Reading substitutions in a minibinder against a chagasin domain protein

The target is the proteinase inhibitor I42 chagasin domain-containing protein from Methanofollis.

Target sequence: MKAWICLFLMAAAITAGCTGAPESVTVGVEENGTEVAVALGGQVTIRLPEDPSTGDEWQTDLSDGLVVVDERRTPGWREWTVEAFEPGTHRFSAYLTGRFDPPSSAEEWYTISLRFVG

Starting binder sequence: GERYEVEILDVELVSAEGDKRYFKVTERVRASDGRVVEVEAAWKVRRRGDRLVAKYTHGADDELYAPTSPRGRLAAIEAERALESDPRVAAAL

All structures and outcomes here are computed, by predicting each complex and assessing its interface, and none is measured.

Problem 1. Following E17S, K44R and R46P, how does predicted binding compare with that of the incumbent, the best design so far, which for now is the starting binder?

Solution. It is predicted to be worse. The binder loses an acid in strand 1 and gains a proline in strand 3, where it could disturb backbone hydrogen bonding. Neither design has a reliable placement on the target, so contacts cannot explain the result.

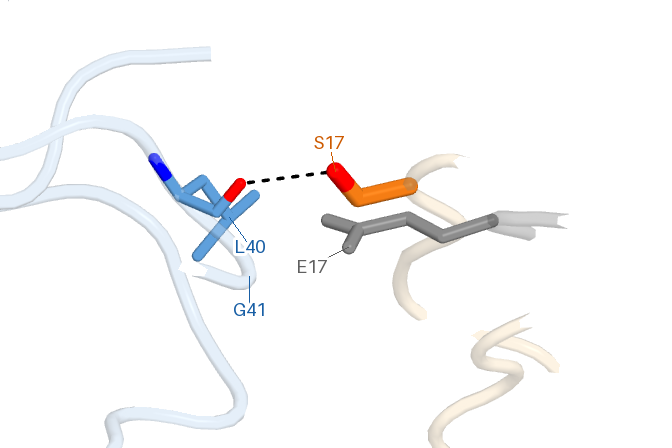
Binder substitution E17S is shown with target Leu40 and Gly41, the old binder overlaid on the new pose, with the old side chain gray, the new one orange and target residues blue. Here and below, any dashes link polar atoms that lie close in one sampled model; a bond that most other predictions lack is treated as absent in the text.

Problem 2. Which direction does predicted binding move with E17F, P67A and R73F?

Solution. Downward. Phenylalanines replace charged binder residues in strand 1 and a loop, and a loop proline becomes a more flexible alanine. The docking stays uncertain, and the three effects cannot be separated.

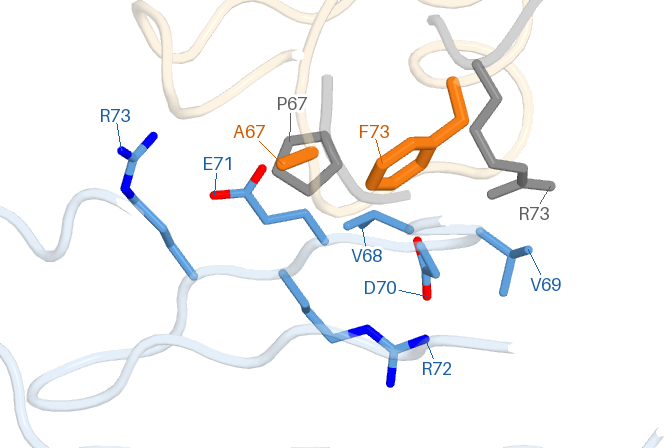
Binder substitutions R73F and P67A appear with the target stretch from Val68 to Arg73.

Problem 3. Would the S15I variant be expected to bind more weakly than the incumbent, or more strongly?

Solution. More weakly, by the prediction. Isoleucine generally suits a strand, but putting it in place of this small polar residue in strand 1 yields no dependable interface.

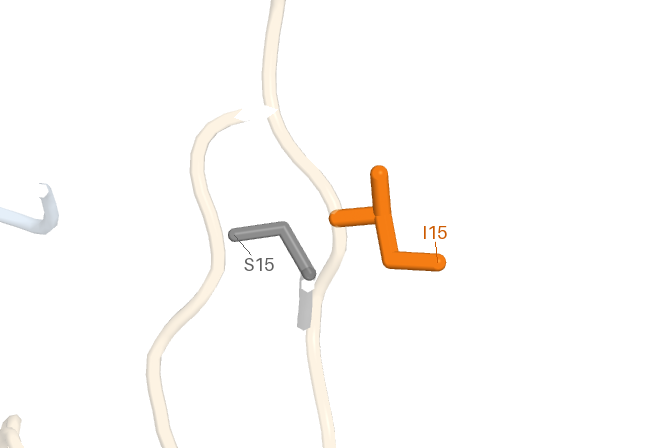
Binder substitution S15I is shown in overlay, with no target residue near enough to draw.

Problem 4. Suppose you are deciding whether to order the T57W variant. Is it predicted to bind better or worse than the incumbent?

Solution. Worse; computed binding drops. A bulky indole replaces a compact threonine in strand 4. Its size may be a liability, though the placement is too doubtful to tell.

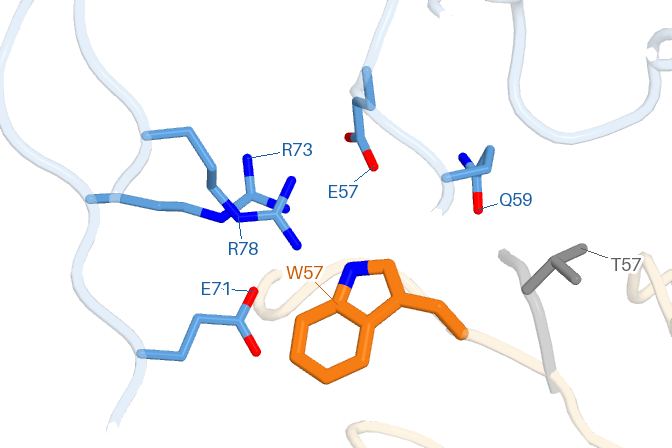
Binder substitution T57W is shown in overlay with target Glu57, Gln59, Glu71, Arg73 and Arg78.

Problem 5. Following K20E, how does the binder compare with the incumbent?

Solution. It is predicted to bind comparably. Reversing this charge in strand 2 leaves the docking unresolved, and the substitution is not kept.

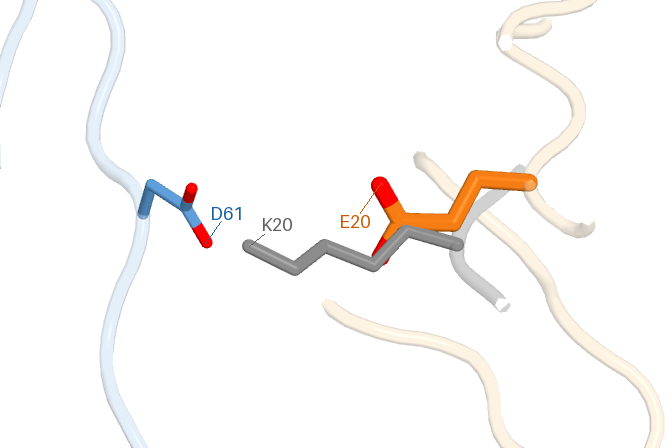
Binder substitution K20E appears with target Asp61.

Problem 6. Which way does modelled binding move with A42T?

Solution. Downward. Threonine adds a hydroxyl and a branch to a small side chain in strand 3. There are no trustworthy contacts to account for the decline.

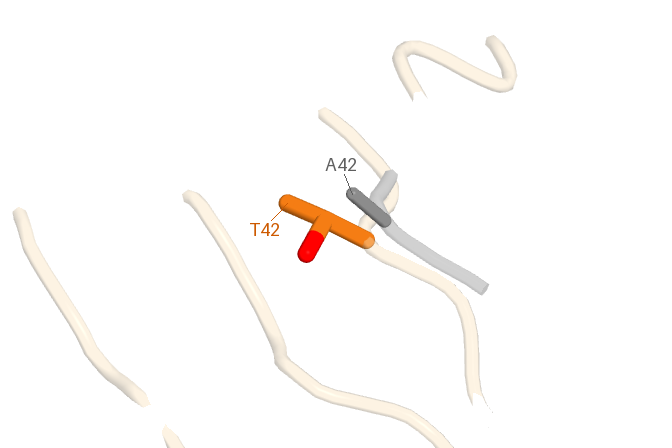
Binder substitution A42T is shown in overlay, with no target residue within drawing range.

Problem 7. Would A42I make predicted binding weaker or stronger than the incumbent's?

Solution. Weaker, most likely, as modelled. Isoleucine branches like threonine but is nonpolar, so polarity alone is unlikely to explain both losses at this position.

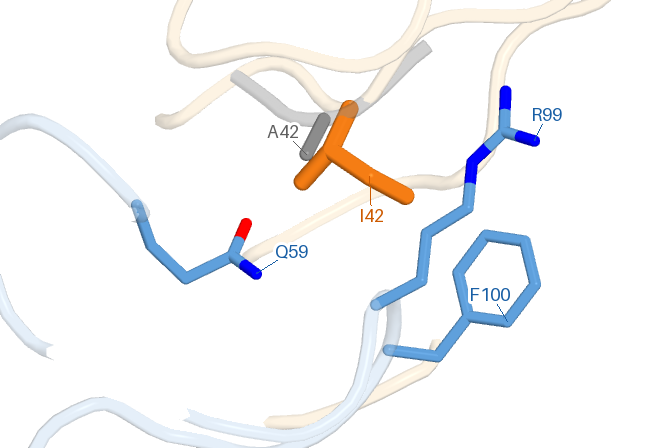
Binder substitution A42I appears with target Gln59, Arg99 and Phe100.

Problem 8. You are considering ordering the S15L variant. Should you expect it to bind better or worse than the incumbent?

Solution. Worse; predicted binding falls. Leucine, like isoleucine, trails serine at this strand 1 site. Hydrophobic bulk seems unhelpful here, although no settled pose shows why.

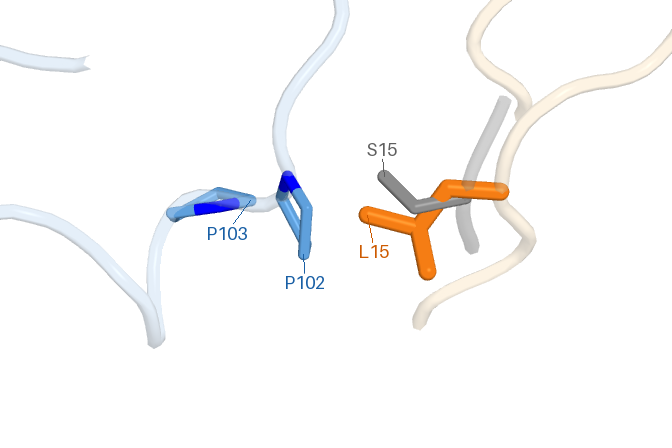
Binder substitution S15L appears with target Pro102 and Pro103.

Problem 9. Following A42F, K44E and T68S, how does the binder compare with the incumbent?

Solution. It is predicted to bind worse. Strand 3 gains an aromatic ring and a charge reversal, while a loop threonine loses a methyl group. This trial isolates none of them, and the docking remains uncertain.

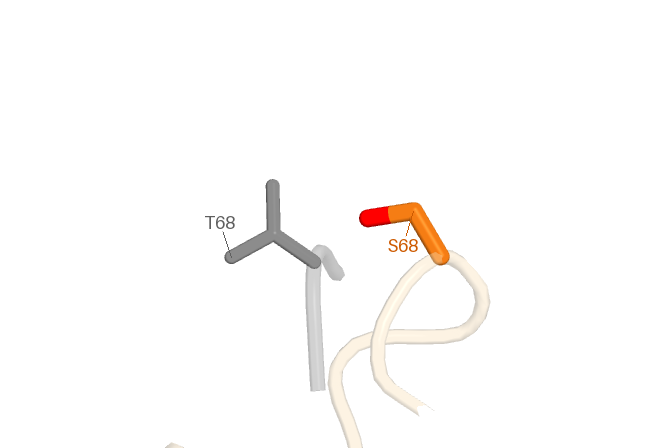
Binder substitution T68S is shown in overlay, with no target residue close enough to include.

Problem 10. Which direction does computed binding move with E17Y?

Solution. Downward. Tyrosine trades the negative charge in strand 1 for an aromatic surface, but no reliable complex emerges to show what that exchange costs.

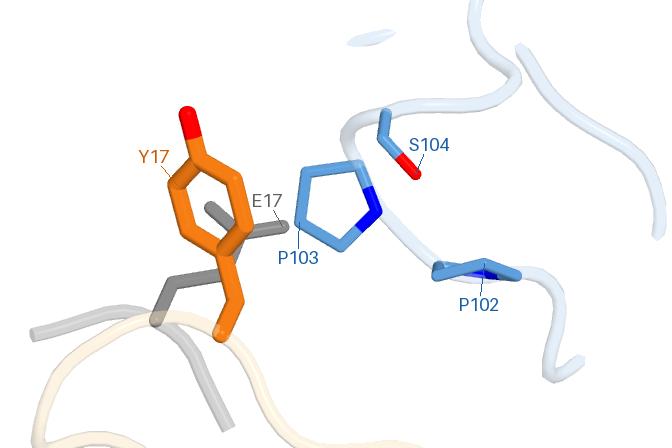
Binder substitution E17Y appears with target Pro102, Pro103 and Ser104.

Problem 11. Would a variant with V14W, E17Q and H58V be predicted to bind more weakly than the incumbent, or more strongly?

Solution. More weakly, according to the model. Strand 1 gains a large ring and loses a charge, and a polar histidine in strand 4 becomes valine, whose side chain cannot form hydrogen bonds. The contacts are too uncertain to single out a cause.

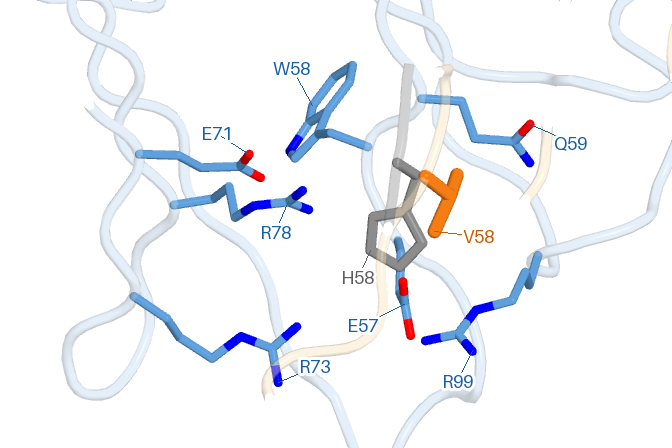
Binder substitution H58V appears with target residues including Glu57, Gln59, Arg73 and Arg78.

Problem 12. If you order the variant with A42F alone, should you expect better or worse binding than the incumbent's?

Solution. Worse; modelled binding drops. Threonine, isoleucine and phenylalanine all fall behind alanine at binder position 42, which suggests that a small side chain suits it, though none gives a pose firm enough to check.

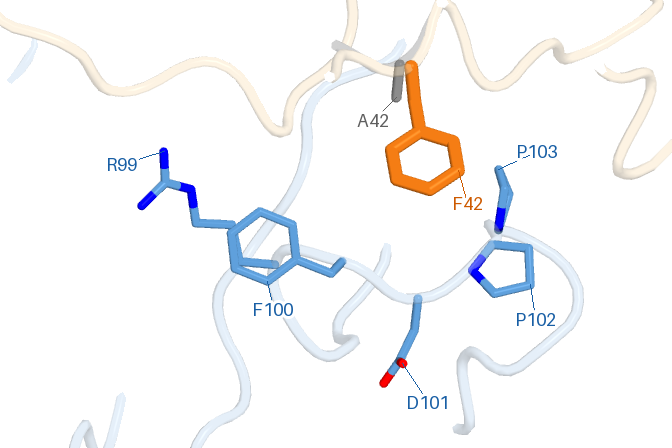
Binder substitution A42F is shown in overlay with the target stretch from Arg99 to Pro103.

Problem 13. Following H58N, how does the binder compare with the incumbent?

Solution. It is predicted to bind far better, and it becomes the incumbent. The binder now takes up a well-defined position. Its Asn58, in strand 4, hydrogen bonds with target Glu57, Gln59, Arg73 and Arg78, and also rests against that glutamine.

An asparagine amide donates hydrogen bonds through its nitrogen and accepts them through its oxygen, which plausibly suits a patch mixing acidic and basic groups. Histidine can also donate and accept, but its larger ring may present those groups in a less suitable geometry.

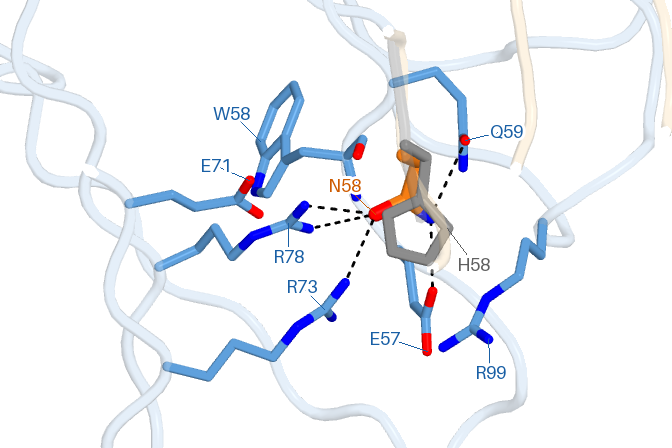
Binder substitution H58N appears with target residues including Glu57, Gln59, Arg73 and Arg78.

Problem 14. Which direction does predicted binding move with S15E, A42I and S69P?

Solution. Sharply downward, so the incumbent stays. In the incumbent, binder Ala42 lies against target Phe100, binder Ser15 grazes target Pro102 and Pro103, and binder Ser69, in a loop, brushes target Asp70. The variant no longer docks reliably. Isoleucine may crowd Phe100, consistent with the earlier losses at position 42, but the added charge or the stiffer loop could also be responsible.

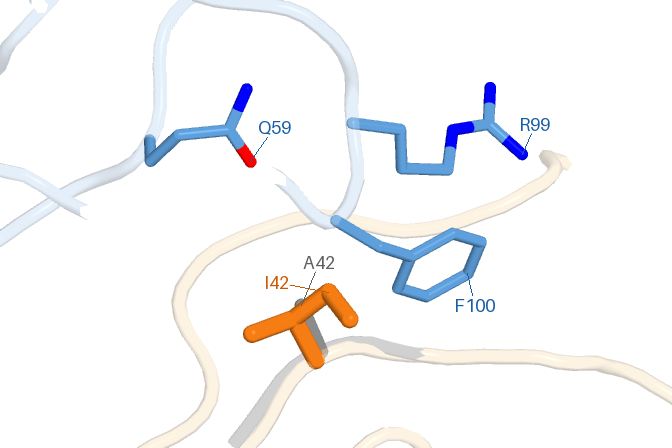
Binder substitution A42I is shown in overlay with target Gln59, Arg99 and Phe100.

Problem 15. Would the K55Q variant be expected to bind more weakly than the incumbent, or more strongly?

Solution. More strongly, by the prediction, and K55Q joins H58N in the incumbent. Binder Lys55, in strand 4, touches target Asp64 and hydrogen bonds to its backbone. Gln55 makes the same kinds of contact with target Leu62 instead. Elsewhere, binder Asn58 gains contact with target Arg99, while binder Pro67 loses its packing against target Glu71. The lysine's bond is to backbone, so its charge may be dispensable, and the shorter amide may fit the target strand better.

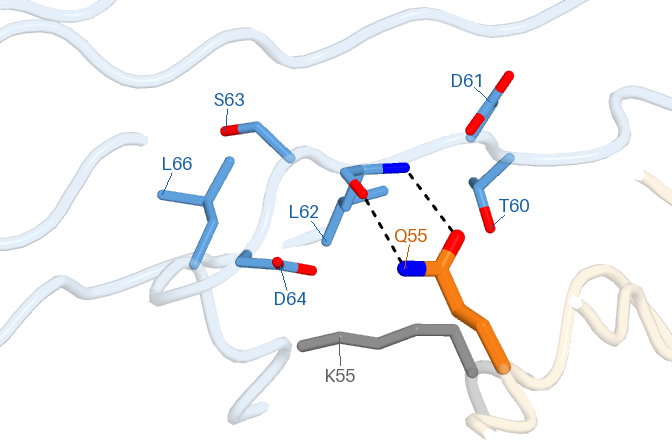
Binder substitution K55Q appears with target residues including Asp61, Leu62 and Asp64.

Problem 16. You are weighing an order for the Y22V variant. Is it predicted to bind better or worse than the incumbent?

Solution. Neither; computed binding is about the same, and tyrosine stays. Binder Tyr22, in strand 2, sits against target Pro103, whereas valine only skims target Tyr95 and Pro103. Binder Glu17 also loses its contact with Pro103 and its hydrogen bond to the backbone of target Ser104, and binder Asn58 loses target Arg99. These contacts may contribute little, or their loss may be offset in a way the contacts do not reveal.

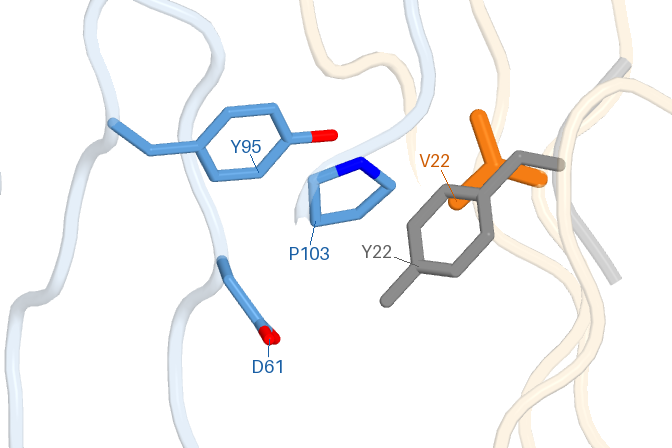
Binder substitution Y22V appears with target Asp61, Tyr95 and Pro103.

Problem 17. Following V14I, S69R and A76R, how does the binder compare with the incumbent?

Solution. It is predicted to bind better, and all three substitutions are kept. In strand 1, binder Val14 meets only target Pro102, while the longer Ile14 lies against Phe100, Asp101 and Pro102. Binder Ser69 and Ala76 have no persistent partners in the incumbent. Now Arg69, in a loop, lightly touches target Gln43 and Val69, and Arg76, in helix 1, forms a salt bridge with target Glu71. Binder Pro67 also regains its packing against that glutamate. Broader packing and the new charge pair are both plausible reasons, but neither is tested alone.

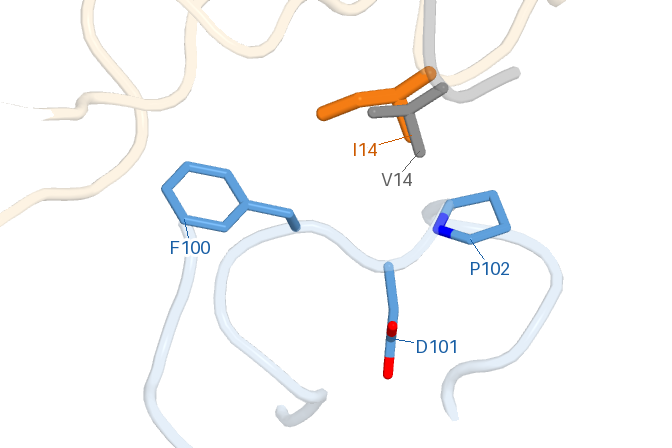
Binder substitution V14I appears with target Phe100, Asp101 and Pro102.

The best design of the series carries V14I, K55Q, H58N, S69R and A76R. Its interface is modelled with confidence, and it is predicted to bind far better than the starting binder.

Final binder sequence: GERYEVEILDVELISAEGDKRYFKVTERVRASDGRVVEVEAAWKVRRRGDRLVAQYTNGADDELYAPTRPRGRLARIEAERALESDPRVAAAL

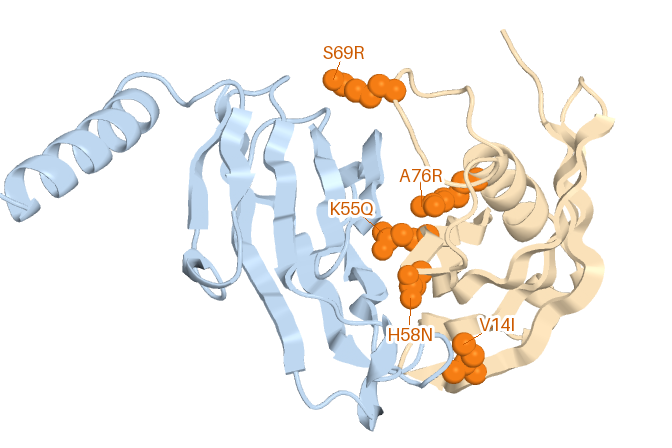
The whole final complex shows the target in pale blue and the binder in pale orange, with side chains that differ from the start as orange spheres.

Above all, the predictions favor a compact amide at binder position 58, facing target Glu57, Gln59, Arg73 and Arg78. Its neighbours in strand 4 add hydrogen bonds involving backbone: binder Gln55 with target Leu62, binder Thr57 with target Thr60, and binder Gly59 with target Arg73.

Against the target stretch from Phe100 to Pro103, the favored design places an aliphatic Ile14 and a small Ala42, with binder Lys24 and Glu40 also resting on Phe100. Binder position 22 accepts either tyrosine or valine. Several target acids meet positive side chains: Asp61 pairs with binder Lys44, Asp64 with binder Arg46 and Arg48, and Glu71 with binder Arg76.

The predictions argue against enlarging binder Ala42 and against isoleucine or leucine at 15, tyrosine at 17 and tryptophan at 57, although these warnings come mostly from designs whose docking is uncertain. Overall they favor matched hydrogen bonds, complementary charges and modest packing over added aromatic bulk.